# Side-chain requirements of a nanobody directed at an HxlR-type helix-turn-helix protein

The target was an HTH hxlR-type domain-containing protein: MTQKNNYDRPYGCSVEATLSVIGGRWKPVIIFNLLQNDVLRFGELKKKIKGITQRMLVNQLRELEKDNIVARKVYAEVPPRVEYSLTDYGRTLEPIMISMRDWGAEHMNVKCD

The starting nanobody, numbered sequentially rather than by an antibody scheme, was: EVQLVESGGGLVKPGGSLRLSCAASGFTLSDFANFWFRQAPGKEREFVSAIFDEDETLYADSVKGRFTISRDNAKNSLYLQMNSLRAEDTAVYYCVTLDEYSEPGRDYWGQGTLVTVSS

The two are predicted to dock like this:
């Protein structure tokens, strides 16, 4: 097994595979905000995610881009701008993100904005 | 103080080559998206090329295959290699850096360097 796949052979659990893409404190929250808002600039996204540092958000977005979940689009206008959105592949995670939101609301009494 | 200073412009014949340089001070170029824009006489400024992330690049269709953007992080400098130059490439070329992380985002522009492509 090459270690670039980062799991044993035979492959373990499908939940494990999903976590390899969306695991951690911030990735699900980033994905959820992009589902809710379609397209956001970096500063807009950071403002929506309380407590995340600039460095952490940069790192998380780069990992999500590498996994083809998030698209970073440079607009070559005057002045230039950069926007973040979900890819078509990234949008397939919506049912998972909604389930996370609903479980948290019901069992932790916390709601998203 | 943030500064972007372009150099390397000049007069060149069609089919010729030039290499533009942009020296940055007051910040680290590789932290941001970097661009070349140009403005031909009587026209609006237009996009030429961009470099961002871990050296991902973009080019305007009109320059693709002829121009190459690059960055030297040790010298904190941005470059534009321009080959197979045409009369329509005549313009003032600007080095531009976008700080997308500021709220609101901020763009910084150099003073520009003139490129004239003429027989």

All structures and binding outcomes described here were predicted computationally, not measured.

## CDR1 and CDR2 beside the target strand

The first mutant combined F52Y and E56R in CDR2. Binder Phe52 lay against Val74 on a target strand, while Glu56 had no consistent partner. The predicted affinity of this mutant was higher than that of the starting nanobody. Tyr52 kept the Val74 contact, Arg56 only grazed target Arg72, and binder Glu103 now met target Lys47. These contacts did not clearly explain the gain. Both swaps were retained, giving the first working design.

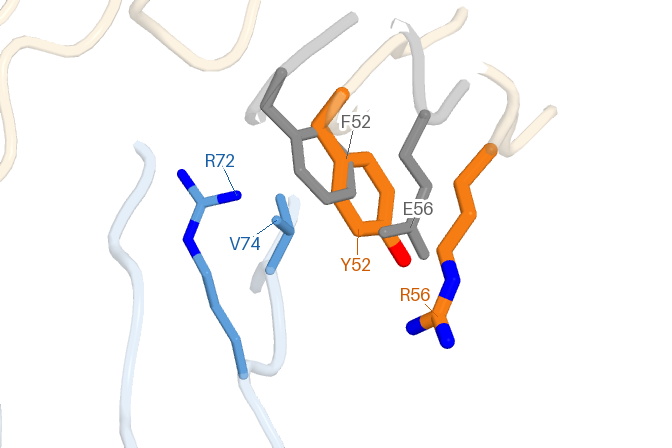
F52Y and E56R beside target Arg72 and Val74, with old side chains in gray, new ones in orange and target residues in blue. Only one of the repeated predictions is pictured each time, with dashes for its possible hydrogen bonds; some don't hold up in repeat predictions, and the text doesn't count them.

A33V enlarged a CDR1 alanine that scarcely reached target Arg72. The swap was predicted to make binding stronger. Val33 rested on target Val74, probably adding hydrophobic coverage that a methyl group could not supply. Binder Phe35 gained target Ala76, and binder Asp107 took over from Phe37 at target Pro80. Val33 joined the working design.

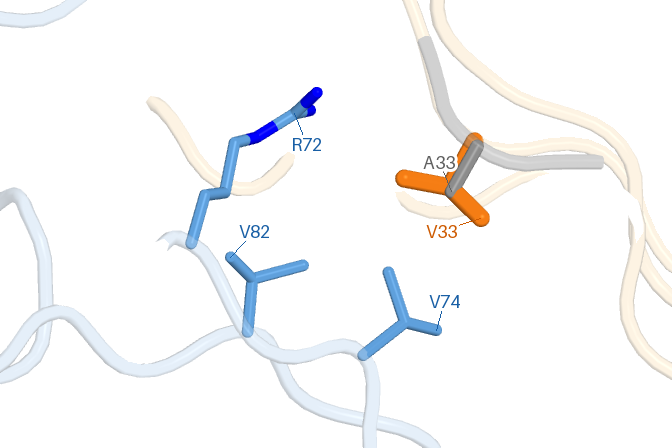
A33V beside target Arg72, Val74 and Val82.

## The helical patch and the neighboring strand

Y101I replaced the CDR3 tyrosine that lay across Phe42, Gln54 and Val58 on the target's helices. Carrying this swap, the binder was impaired in modelled binding relative to the working design. Ile101 reached the same residues, but binder Asp53 and Glu100 lost their salt bridges to target Arg72. A branched aliphatic side chain may fill this patch less well than a flat ring, and Tyr101 was kept.

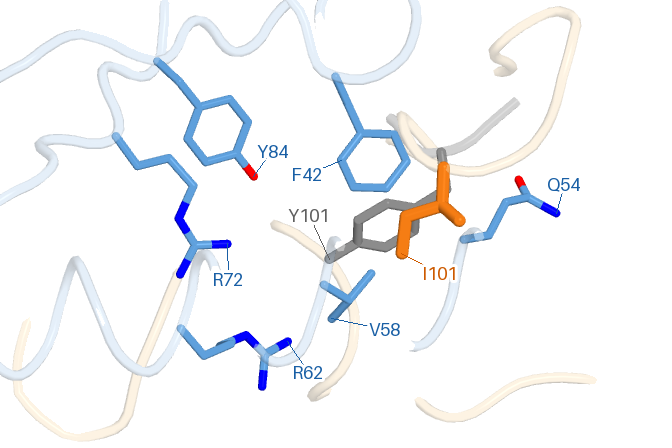
Y101I with target Phe42, Gln54, Val58 and Arg72.

Y52F removed the hydroxyl from the binder ring lying on target Val74. Computationally, this mutant bound comparably to the working design, which retained Tyr52. Phe52 made the same contact, so the hydroxyl appeared dispensable. By inference, the first mutant owed more to E56R, although Val33 had been added in the meantime.

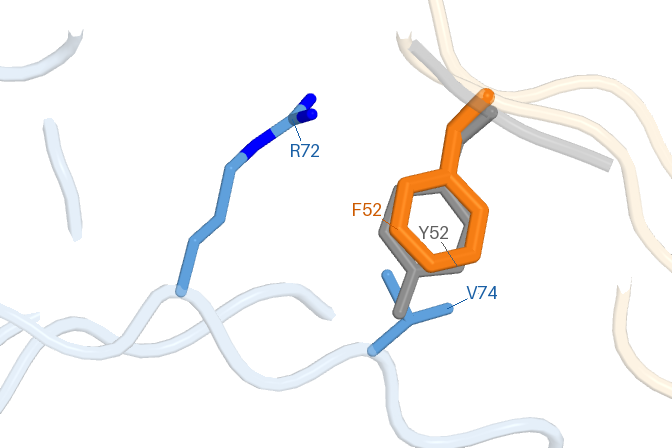
Y52F beside target Arg72 and Val74.

Y52H and Y101W exchanged two binder tyrosines, the first on target Val74 and the second on the helical patch. Together they likely disfavored complex formation, according to the prediction, and were not retained. His52 kept Val74 and hydrogen-bonded to target Arg72, while Trp101 still covered the patch. Binder Arg56 now lay near the likewise positive Arg72, but neither this nor either swap could be singled out as the cause.

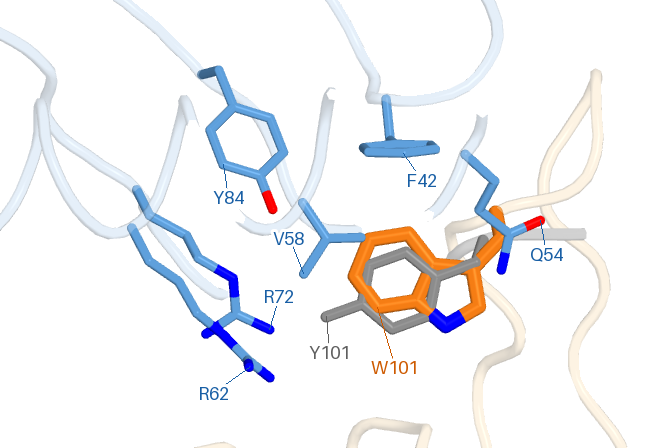
Y101W with target Phe42, Gln54 and Val58.

The next mutant paired Y52N, at the Val74 contact, with D107E, at the CDR3 aspartate touching target Pro80. It was predicted to bind about as well as the working design, which stayed unchanged. Asn52 left Val74 and only brushed target Arg72, Glu107 moved to target Pro79, and binder Asp53 gained a salt bridge to target Arg62. A ring at position 52 thus seemed unnecessary, though the new contacts might have masked a cost.

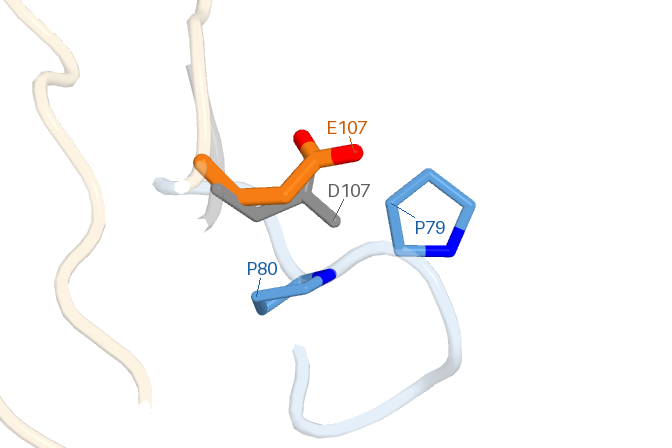
D107E beside target Pro79 and Pro80.

## CDR2 and CDR3 around target Arg72

D53N neutralized a binder aspartate that paired with target Arg72 while lying near the like-charged Glu65, and Y101D put an acid in place of the ring on the helical patch. Predicted affinity was far lower than for the working design, and the pair was dropped. The binder could not be placed reliably, so no contacts could be assigned. Burying a carboxylate against target Phe42 and Val58 would plausibly be costly, but the lost charge at binder position 53 may also have mattered.

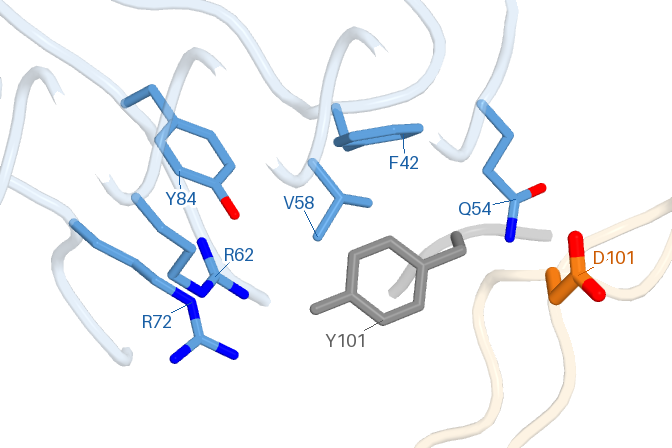
Y101D, laid onto the earlier design's pose, with target Phe42, Gln54 and Val58.

D53Y replaced the same aspartate, this time alongside L98Y at a CDR3 leucine touching target Pro80 and Arg81. The swaps made computed binding weaker and were set aside. Tyr53 lay against target Arg62, Glu65 and Arg72 and hydrogen-bonded to Glu65, while Tyr98 added target Val82. Binder Leu58 lost target Val74. The broader contacts gave little explanation for the decline, although the missing salt bridge may have contributed.

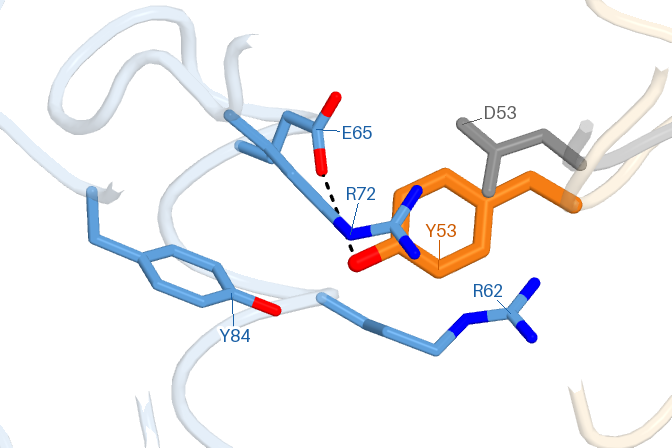
D53Y among target Arg62, Glu65, Arg72 and Tyr84.

D53S changed only the aspartate that bridged to target Arg72. With this swap, the binder was impaired in predicted binding, and Asp53 was kept. Ser53 hydrogen-bonded to Arg72, and binder Glu54 took over the salt bridge while approaching target Glu65. Binder Phe35 lost target Ala76, and Leu58 lost target Val74, suggesting that aspartate helped seat the neighboring side chains.

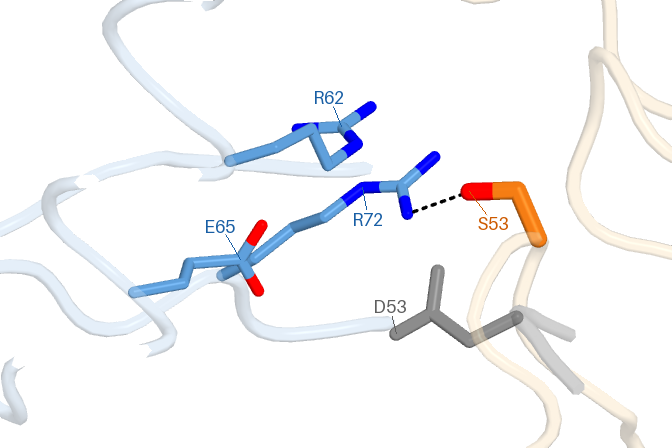
D53S among target Arg62, Glu65 and Arg72.

## CDR3 across the helices, strands and loop

Y101R introduced a positive charge where tyrosine met the helical patch, and D107L removed a negative one beside target Pro80. Computationally, the mutant bound unfavorably compared with the working design and was not adopted. Both new residues kept their predecessors' partners, but binder Phe35, Phe37 and Leu98 lost contacts with target Ala76, Glu77 and Pro80, respectively, while Phe37 regained Pro80. Either swap might have loosened the fit along this target loop.

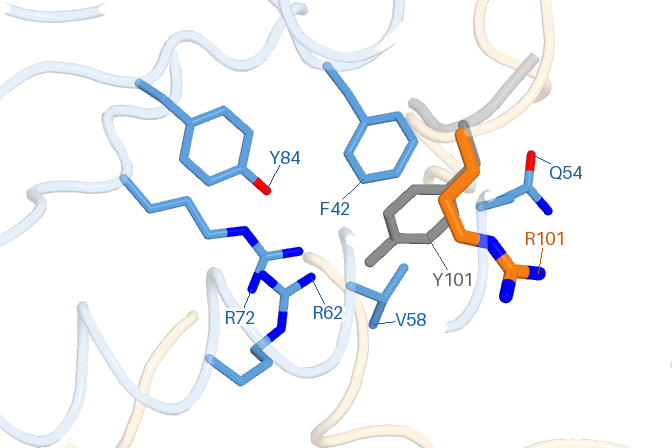
Y101R with target Phe42, Gln54, Val58 and Arg62.

E100Y and Y101S altered adjacent binder residues. Glu100 had formed a salt bridge with target Arg72, touched Val82 and hydrogen-bonded to Tyr84, while Tyr101 covered the helical patch. The pair was predicted to disfavor complex formation severely and was discarded. No dependable bound arrangement emerged, perhaps because two neighboring anchors had been removed at once.

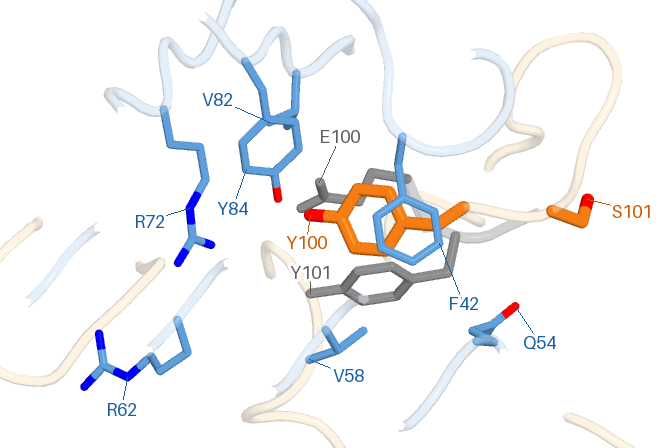
E100Y and Y101S with target Phe42, Val58, Arg72, Val82 and Tyr84.

Y101W was then made alone, enlarging the ring on target Phe42, Gln54 and Val58. This mutant was expected to bind the target less well than the working design, which kept its tyrosine. Trp101 retained Phe42 and Val58 but lost Gln54. Aromatic character alone was apparently insufficient, and a poorly fitting indole could also account for the earlier result with Y52H.

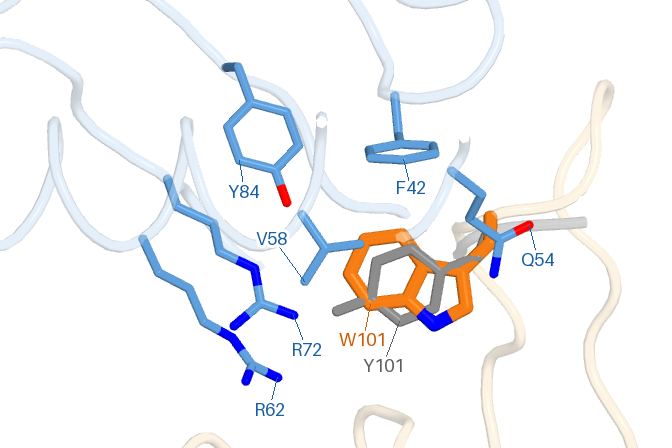
Y101W beside target Phe42, Gln54 and Val58.

L58N replaced a CDR2 leucine resting on target Val74, and E100Y replaced the glutamate engaging target Arg72, Val82 and Tyr84. Modelled affinity was much lower, and neither swap was kept. The binder shifted, leaving Asn58 without a stable partner and Tyr100 only skimming target Phe42 and Gln54. Binder Asp53 also lost its bridge to Arg72. The two large losses involving E100Y suggested that Glu100 helped position the binder, although that swap was never isolated.

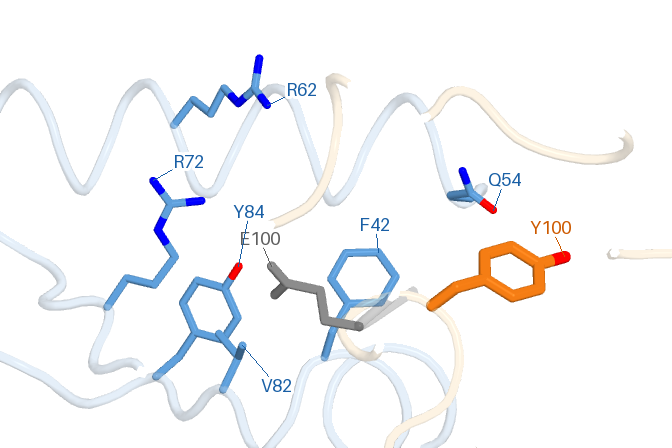
E100Y with target Phe42, Gln54, Arg72, Val82 and Tyr84.

Y101N and D107A shortened the binder side chains on the helical patch and on target Pro80, respectively. They were predicted to make binding far weaker and were not carried forward. Asn101 touched target Phe42 and hydrogen-bonded to Gln54 but no longer reached Val58, whereas Ala107 kept Pro80. The new hydrogen bond probably could not repay the lost nonpolar surface, though D107A may have shared the cost.

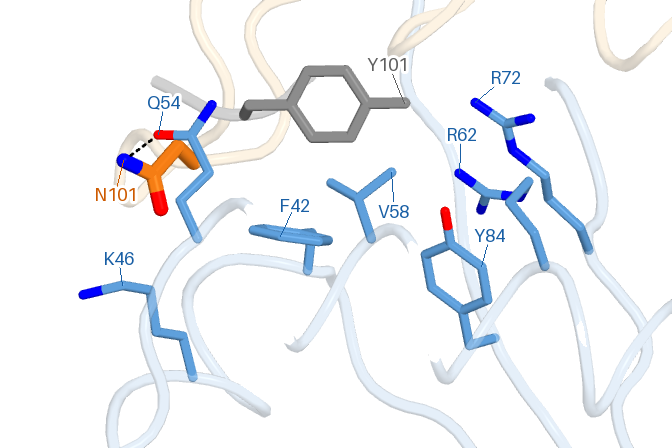
Y101N with target Phe42, Gln54 and Val58.

## Nonpolar contacts on the loop, strand and helices

F35T replaced a CDR1 ring spanning target Val74, Ala76 and Pro80, and L98T replaced the leucine on target Pro80 and Arg81. Carrying both, the binder was impaired in computed binding, and the working design stood. Thr35 kept only Pro80, Thr98 hardly reached it, and binder Asp107 lost it. Threonines were presumably too short and polar to cover this surface.

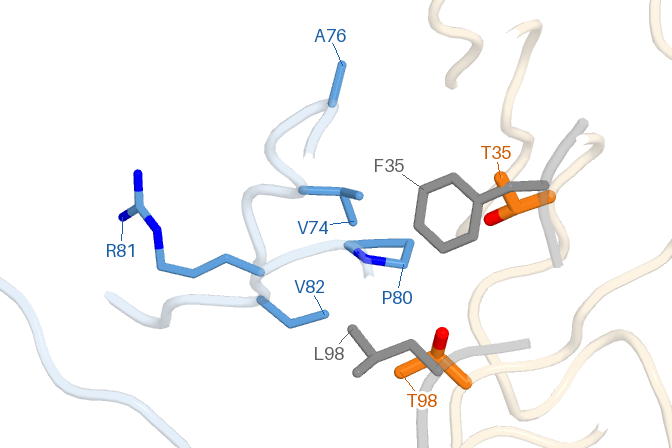
F35T and L98T beside target Val74, Ala76, Pro80 and Arg81.

Y52V and Y101F replaced the binder tyrosines on target Val74 and on the helical patch. Computationally, this mutant bound favorably compared with the working design, and both swaps were adopted. Val52 kept Val74 and made a backbone hydrogen bond with target Arg72, while Phe101 preserved the contacts with target Phe42, Gln54 and Val58. The gain came even though binder Asp53 lost its salt bridge, Leu58 left Val74 and Arg56 approached the like-charged Arg72. A ring without a hydroxyl may be easier to bury, and valine may let CDR2 sit closer, but their contributions were not separated.

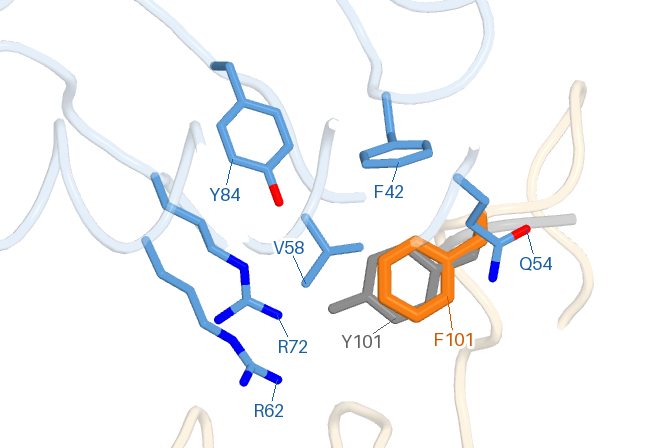
Y101F with target Phe42, Gln54 and Val58.

## The interface as a whole

The best design carried A33V, F52V, E56R and Y101F relative to the start. It was predicted to bind far better than the starting nanobody, with moderate confidence in the modelled interface.

Its sequence was: EVQLVESGGGLVKPGGSLRLSCAASGFTLSDFVNFWFRQAPGKEREFVSAIVDEDRTLYADSVKGRFTISRDNAKNSLYLQMNSLRAEDTAVYYCVTLDEFSEPGRDYWGQGTLVTVSS

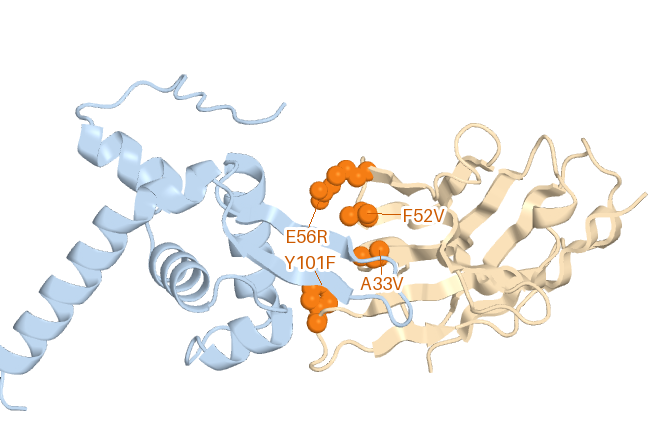
The final complex, with the target in pale blue, the binder in pale orange and side chains differing from the start as orange spheres.

The predictions favored a CDR3 with glutamate at position 100, facing target Arg72 and Tyr84, and a six-membered aromatic ring at 101, covering target Phe42, Gln54 and Val58. They also favored nonpolar coverage of the target from Val74 to Pro80, supplied by binder Val33, Phe35 and Leu98. Framework residues Phe37, Arg45, Phe47 and Trp109 met the same stretch but were never varied.

In CDR2, position 52 tolerated several side chains, with valine present in the best combination. Aspartate was preferred at 53, although its salt bridge was not indispensable, and arginine at 56 ultimately paired with target Glu65. The predictions argued against isoleucine or tryptophan at 101 and serine at 53. On the less direct evidence of paired swaps, they also disfavored charged or small polar residues at 101, tyrosine at 100, tyrosines at 53 and 98 together, and threonines at 35 and 98 together.